Student: The target is the sulfur carrier protein ThiS from Actinomycetota: MRLLVNDREVDFPAETPDTATGPTVTALLAGLGYPEQGIAVAVDAAVVPRSQWASAELRPGVRVDVVTAVQGG

The starting antibody Fv, numbered sequentially along each chain, is: VH: QVQLVQSGAEVKKPGASVKVSCKGSGYTFTDYIIHWVRQAPGQRLEWIGEISPKYGFKRYNQKFKGRVTLTVDISASTAYMELSSLRSEDTAVYYCARADIKTQAMDIWGQGTLVTVSS VL: DVVMTQSPLSLPVTPGEPASISCRSSQSLSGLLDYRLLNWYLQKPGQSPQLLIYGISNRASGVPDRFSGSGSGTDFTLKISRVEAEDVGVYYCMQSLEAPYTFGQGTKVEIK

The two are predicted to dock like this:
């Protein structure tokens, strides 16, 4: 099972010890060591608000963009 | 004491596969990422890939695309790297190393596993 | 992929003298993962690599203060203020900003 994070492939198992479904945005960020603040996340070019990260489940093949938030204004 | 202990040296023929194990002890295995790095004789270190035991995420160096598989057995605190379709240029010492997820600082390394591919 | 280029590749030193190793990246090492960026490893003869410096300038546990790292952007430096005989080996920089993580060619430090 694959997805893209900032144009790099990330593989994940279909069944993880901690989840019965695909990973959430929260799990992806934690597992790849991204900071907890100062970032914005888009999934298939659609911004995912921070309030939705813990419930937003990622499907195989999606494109995730993680960028600096609010830094340019 | 924190350590990673790898399986022993292997001699393989071209076209075979090898599976190297890496057992962690003295720490909580799921708190760290496991990286795999190899070093051919006289060459630089080369990153193969990583696996997160806690989250299940894996990343591979595209150079090894389709030939490398990383797995873990959490209950045994052991990571595995399998490399298939071996070639003579895969002759190297293969290391596992744990890293802090946030910093990617590989602070503990296994002793290395020599894999020799010869006809 | 980010290419890491070290210089010099061979560095003969006299014990007690300073040493400096340069590492240059093919693209700037900066951005939202600022706690990663660049690490330094030492591989002593016949041993596994050991972590010296992470995040450009942070010494790993147990690493003597004669080792220091600095730099930003594309240019990074490891300094040894006074080389000791036990410091011989091959030094590698590694970028840890984005996969695939990549190492420099190595700098072999040896006593002349």
């Amino acid at each position: 099972m694959r997805l893209l994070v900032n144009d790099r492939e990330v593989d994940f198992p279909a069944e993880t010890p901690d989840t019965a479904t695909g990973p959430t945005v929260t799990a992806l960020l934690a597992g790849l060591g991204y900071p907890e603040q100062g970032i914005a996340v888009a999934v298939d070019a659609a911004v995912v608000p921070r309030s939705q990260w813990a419930s937003a489940e990622l499907r195989p093949g999606v494109r995730v963009d993680v960028v600096t938030a609010v830094q340019g204004g | 004491q924190v350590q990673l202990v790898q399986s022993g040296a292997e001699v393989k023929k071209p076209g075979a596969s090898v599976k190297v194990s890496c057992k962690g002890s003295g720490y909580t295995f799921t708190d760290y990422i496991i990286h795999w790095v190899r070093q051919a004789p006289g060459q630089r270190l080369e990153w193969i890939g990583e696996i997160s035991p806690k989250y299940g995420f894996k990343r591979y160096n595209q150079k090894f695309k389709g030939r490398v598989t990383l797995t873990v057995d959490i209950s045994a605190s052991t990571a595995y790297m399998e490399l298939s379709s071996l070639r003579s240029e895969d002759t190297a010492v293969y290391y596992c190393a744990r890293a802090d997820i946030k910093t990617q600082a590989m602070d503990i390394w296994g002793q290395g596993t020599l894999v020799t591919v010869s006809s | 992929d980010v290419v890491m280029t070290q210089s010099p590749l061979s560095l003969p030193v006299t014990p007690g003298e300073p040493a400096s190793i340069s590492c240059r990246s093919s693209q700037s090492l900066s951005g939202l993962l600022d706690y990663r960026l660049l690490n330094w490893y030492l591989q002593k003869p016949g041993q596994s690599p050991q972590l010296l410096i992470y995040g450009i300038s942070n010494r790993a546990s147990g690493v003597p203060d004669r080792f220091s790292g600095s730099g930003s952007g594309t240019d990074f430096t490891l300094k040894i203020s006074r080389v000791e005989a036990e410091d011989v080996g091959v030094y590698y920089c590694m970028q840890s900003l984005e996969a695939p993580y990549t190492f420099g060619q190595g700098t072999k430090v040896e006593i002349k």

Tutor: None of these binders has been made or tested, so every structure and binding effect is a prediction.

Student: What does light L33T+R36L do?

Tutor: Light Leu33 rests against target Tyr34, and light Arg36 hydrogen-bonds to the backbone of target Leu32. The mutant is expected to be a much weaker binder than the start, and no reliable pose emerges. Losing either contact could be responsible.

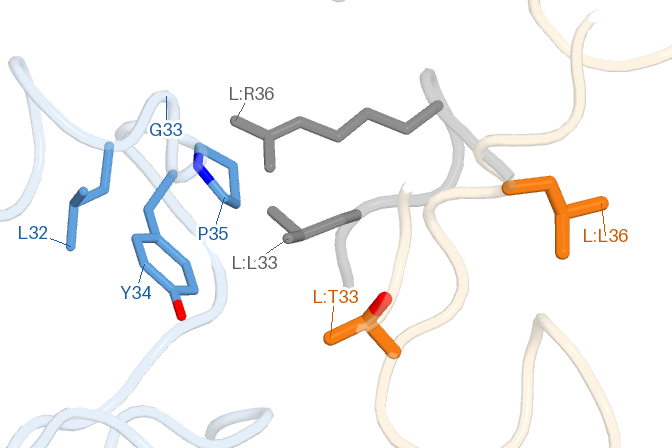
Light L33T+R36L overlaid on the earlier pose near target Leu32 to Pro35, with old side chains gray, new ones orange and target residues blue. Here and below, any dashes link polar atoms that lie close in one sampled model; only those that persist from model to model count as bonds in the text.

Student: And heavy S52D with light L33Y+Y35L?

Tutor: Heavy Ser52 grazes target Gly31, and light Leu33 meets target Tyr34. Light Tyr35 touches target Pro35 and hydrogen-bonds to the backbone of target Gly33. Again a much weaker binder is expected, so the start stays. The mutant cannot be placed confidently, leaving the cause unresolved.

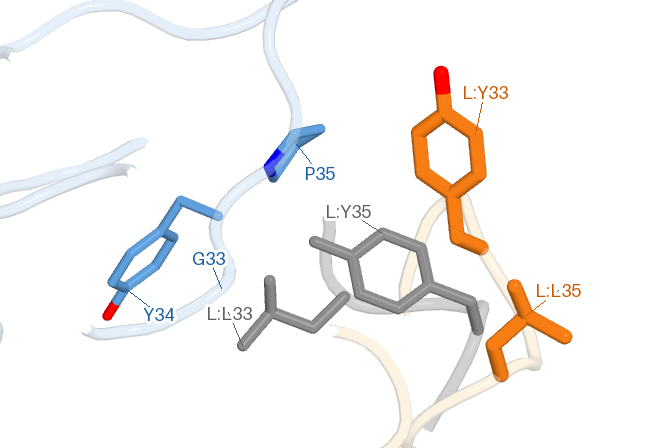
Light L33Y+Y35L overlaid on the earlier pose beside target Gly33, Tyr34 and Pro35.

Student: What about heavy S52N with light A99T?

Tutor: Heavy Ser52 has only that faint contact with target Gly31, while the backbone of light Ala99 hydrogen-bonds to target Arg8. This mutant is expected to be a much stronger binder and becomes the running best. Heavy Asn52 hydrogen-bonds to the backbone of target Gly31, and light Thr99 keeps the Arg8 bond. Heavy Tyr55 gains target Ala27, while light Tyr35 loses target Pro35. Asparagine's longer reach plausibly helps, but neither mutation is isolated.

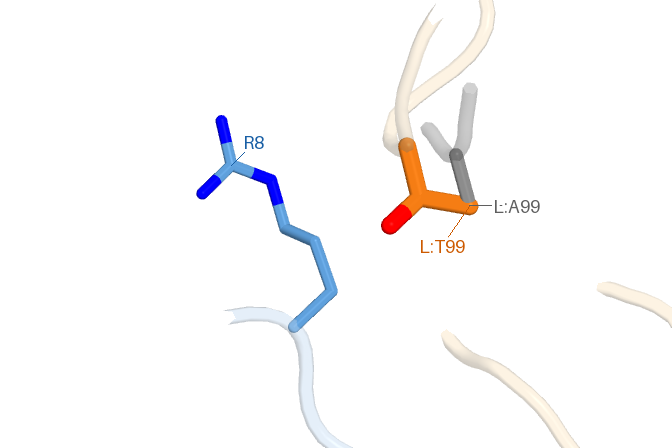
Light A99T beside target Arg8.

Student: How does heavy K58N with light L32A+Y35L fare?

Tutor: Heavy Lys58 pairs backbone to backbone with target Asp11. Light Leu32 nestles among target Tyr34, Pro35, Ile39, Val66 and Val67, and light Tyr35 bonds to target Gly33. The expectation is a weaker binder than the running best. Heavy Asn58 keeps the backbone bond, but light Ala32 only skims the target and light Leu35 has no lasting contact. Alanine is probably too small for that hydrophobic patch, though the lost hydrogen bond may also matter.

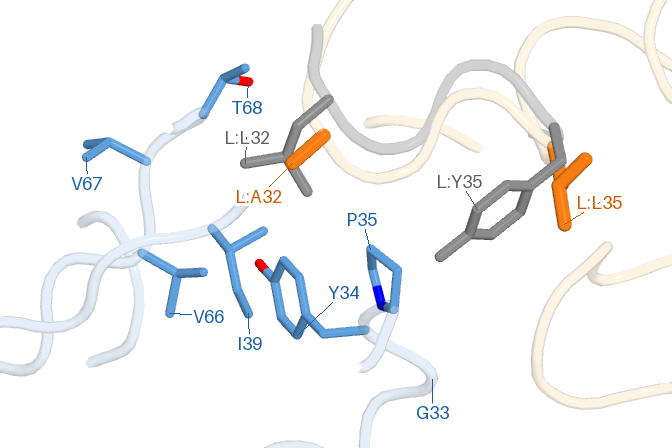
Light L32A+Y35L with target Gly33, Tyr34, Pro35, Ile39, Val66 and Val67.

Student: What happens with heavy N52H and light L33P?

Tutor: Heavy Asn52 supplies the bond to target Gly31, and light Leu33 leans on target Tyr34. Replacing both is expected to give a much weaker binder, with no dependable pose. Histidine may fit poorly, or proline may distort the light chain's CDR-L1 loop.

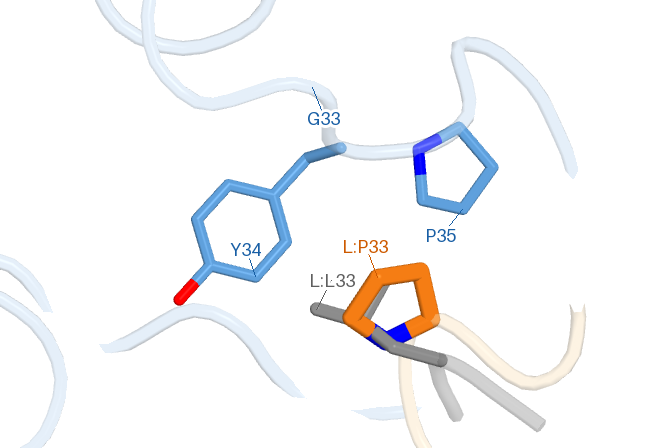
Light L33P near target Gly33, Tyr34 and Pro35.

Student: And light L32N+E98T?

Tutor: Light Leu32 covers the hydrophobic patch, and light Glu98 forms a salt bridge with target Arg8. This one is expected to be a weaker binder. Light Asn32 lies against target Thr68 instead, and light Thr98 hydrogen-bonds to target Arg8. Light Leu33 gains target Pro35, but that apparently cannot offset reduced hydrophobic contact and a lost charge pair.

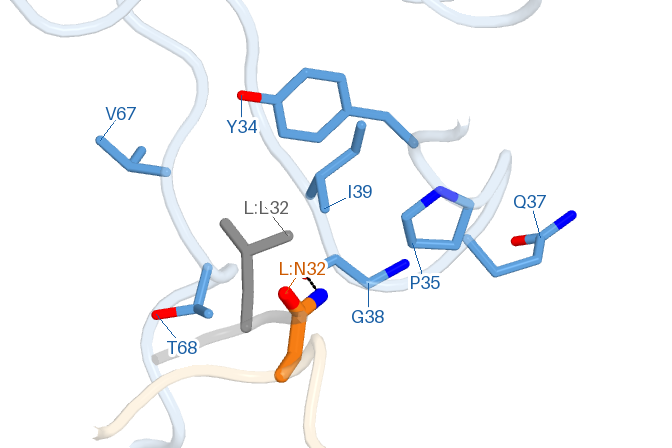
Light L32N among target Tyr34, Pro35, Ile39, Val67 and Thr68.

Student: What does heavy F57I do?

Tutor: Heavy Phe57, in CDR-H2, contacts target Val10, Phe12, Pro23, Ala27, Leu28 and Gly31. The mutant is expected to be a stronger binder and is carried forward. Heavy Ile57 sits against target Phe12, Leu28, Gly31 and Leu32. Heavy Lys58 gains a salt bridge to target Asp11, and heavy Ile74 reaches target Pro17 and Asp18. A smaller, branched hydrophobic side chain may let the surrounding surface settle closer.

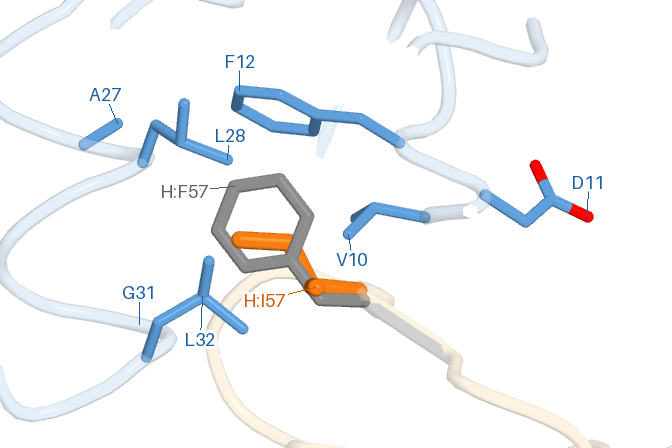
Heavy F57I among target Val10, Phe12, Ala27, Leu28, Gly31 and Leu32.

Student: How about heavy A99S+D100E+I101P?

Tutor: In CDR-H3, heavy Ala99 and Asp100 have no consistent target contact, and heavy Ile101 brushes target Ala30 through Gly33. A stronger binder is expected, making this the running best. Heavy Ser99 and Glu100 still make no regular contact, and heavy Pro101 only grazes the surface, but light Arg36 gains a hydrogen bond to the backbone of target Gly33. Proline might stiffen the loop, although the mutated residues' own contacts do not explain the gain.

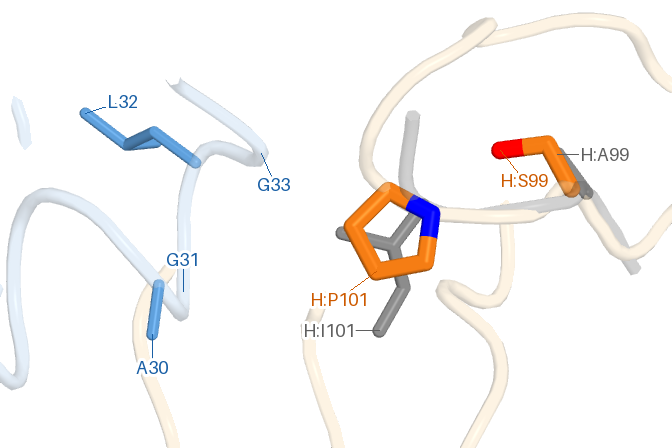
Heavy A99S+I101P with target Ala30 through Gly33.

Student: What comes of light A60F?

Tutor: Light Ala60, in CDR-L2, makes no stable contact with the target. The mutant is expected to be about as strong a binder, so the running best stays. The phenylalanine ring finds no target partner either.

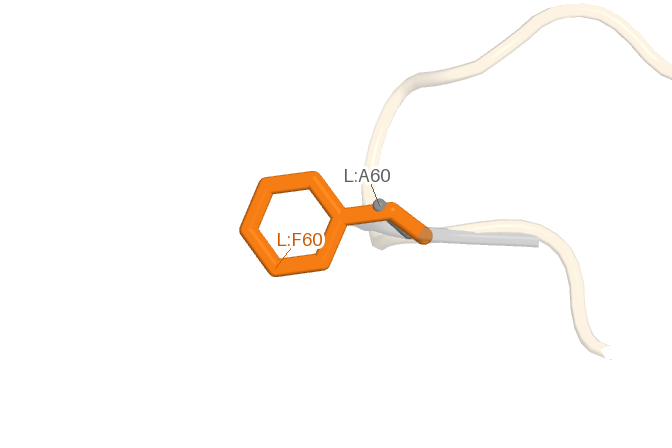
Light A60F, with no target residue close enough to draw.

Student: And light D34A?

Tutor: Light Asp34 lies in CDR-L1 but does not engage the target. Expected binding is essentially unchanged, and the mutation is not kept. Alanine is likewise unengaged, suggesting that this charge contributes little.

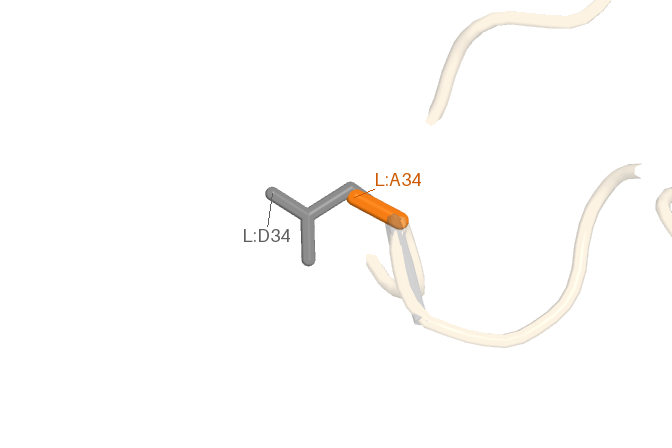
Light D34A, with no target residue in drawing range.

Student: What about light L37S?

Tutor: Light Leu37 has no persistent target contact. A comparable binder is expected, and leucine stays. Serine adds no contact, and light Leu33 loses target Pro35 at little apparent cost.

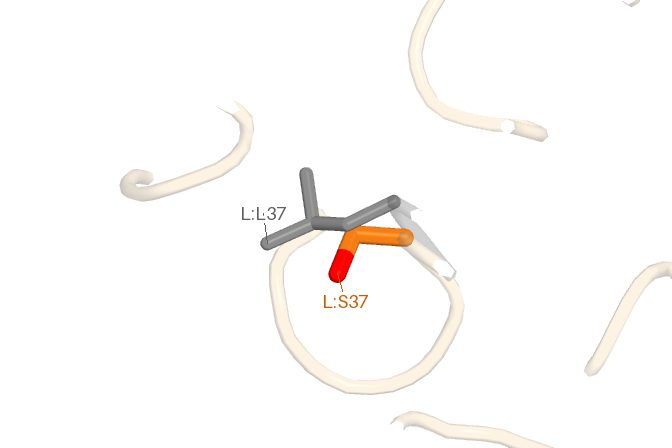
Light L37S, with no target residue near enough to show.

Student: And light L37Q?

Tutor: This replaces the same unengaged leucine. It too is expected to be a similar binder and is left behind. Glutamine stays off the target, although light Tyr35 gains a bond to the backbone of target Gly33. An extra modelled hydrogen bond need not improve a design.

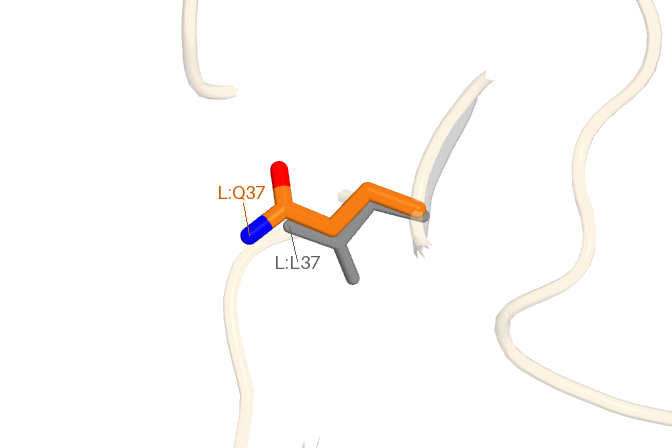
Light L37Q, without any target residue close enough to appear.

Student: How does heavy G56Y fare?

Tutor: Heavy Gly56 lightly touches target Asp11, Pro13 and Pro17. Neither a stronger nor a weaker binder is expected, so glycine remains. Heavy Tyr56 lies against both prolines, but heavy Lys58 loses its salt bridge to target Asp11. The two effects may cancel.

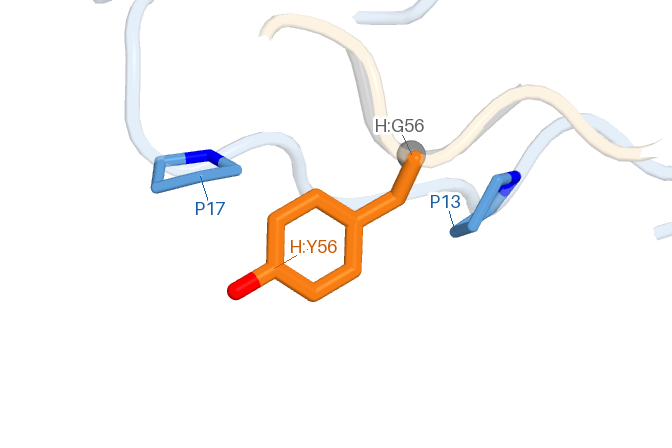
Heavy G56Y beside target Pro13 and Pro17.

Student: What does heavy E50M do?

Tutor: Heavy Glu50 just reaches target Leu32. The mutant is expected to be a weaker binder. Methionine makes the same marginal contact, while heavy Arg59 and Gln104 gain hydrogen bonds to the backbones of target Glu9 and Leu32, respectively. The heavy Lys58 salt bridge disappears, but heavy G56Y tolerates that loss, so the contacts do not fully explain this result.

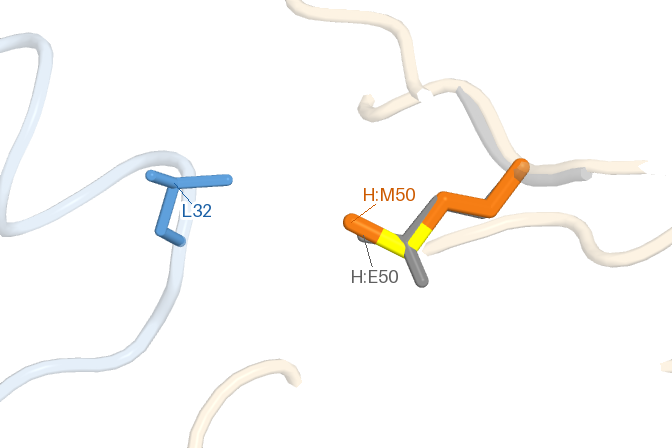
Heavy E50M beside target Leu32.

Student: And heavy K58A with light E98Q?

Tutor: Heavy Lys58 holds target Asp11 through a backbone hydrogen bond, packing and a salt bridge, while light Glu98 pairs with target Arg8. Here a much weaker binder is expected. Heavy Ala58 has no sustained contact, and light Gln98 meets target Gln37 instead. Heavy Ile57 loses target Gly31, and light Leu32 and Leu33 lose target Val67 and Pro35, respectively. Removing both charges probably shifts the pose, though their shares cannot be separated.

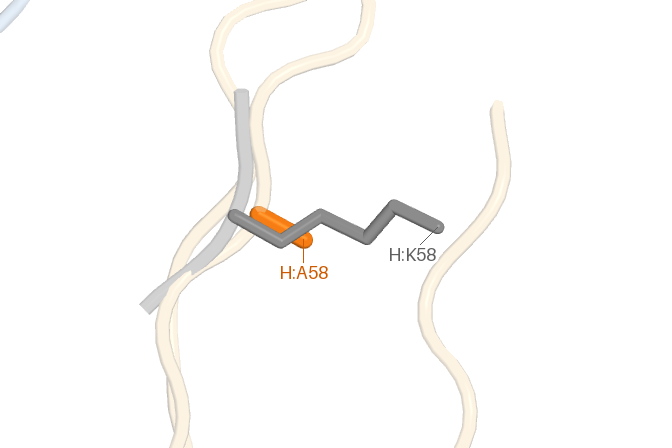
Heavy K58A with the old binder overlaid on the new pose and no target residue close enough to draw.

Student: Which design is best overall?

Tutor: It carries heavy S52N+F57I+A99S+D100E+I101P and light A99T, and is expected to be a much stronger binder than the start, with a confidently predicted interface. Its sequence is: VH: QVQLVQSGAEVKKPGASVKVSCKGSGYTFTDYIIHWVRQAPGQRLEWIGEINPKYGIKRYNQKFKGRVTLTVDISASTAYMELSSLRSEDTAVYYCARSEPKTQAMDIWGQGTLVTVSS VL: DVVMTQSPLSLPVTPGEPASISCRSSQSLSGLLDYRLLNWYLQKPGQSPQLLIYGISNRASGVPDRFSGSGSGTDFTLKISRVEAEDVGVYYCMQSLETPYTFGQGTKVEIK

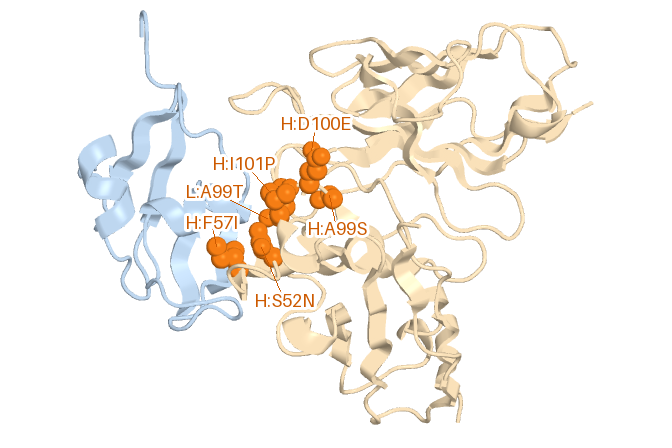
The final complex, with the target pale blue, the binder pale orange and side chains that differ from the start as orange spheres.

Student: What does this target want from a binder?

Tutor: The predictions favor two hydrophobic anchors. One is heavy Ile57, preferred over phenylalanine, against target Phe12, Leu28 and Leu32. The other is light Leu32 and Leu33 on the patch around target Tyr34. They also favor complementary charges, with heavy Lys58 facing target Asp11 and light Glu98 facing target Arg8. Heavy Asn52 and light Arg36 provide hydrogen-bond donors for the target backbone from Gly31 to Gly33. Heavy Asn52 is supported only together with light Thr99, and the CDR-H3 mutations only as a set.

The predictions disfavor methionine at heavy 50, along with combinations that replace either anchoring light leucine or neutralize both charge partners. Single mutations at light 34, 37 and 60, which lie off the contact surface, make little difference.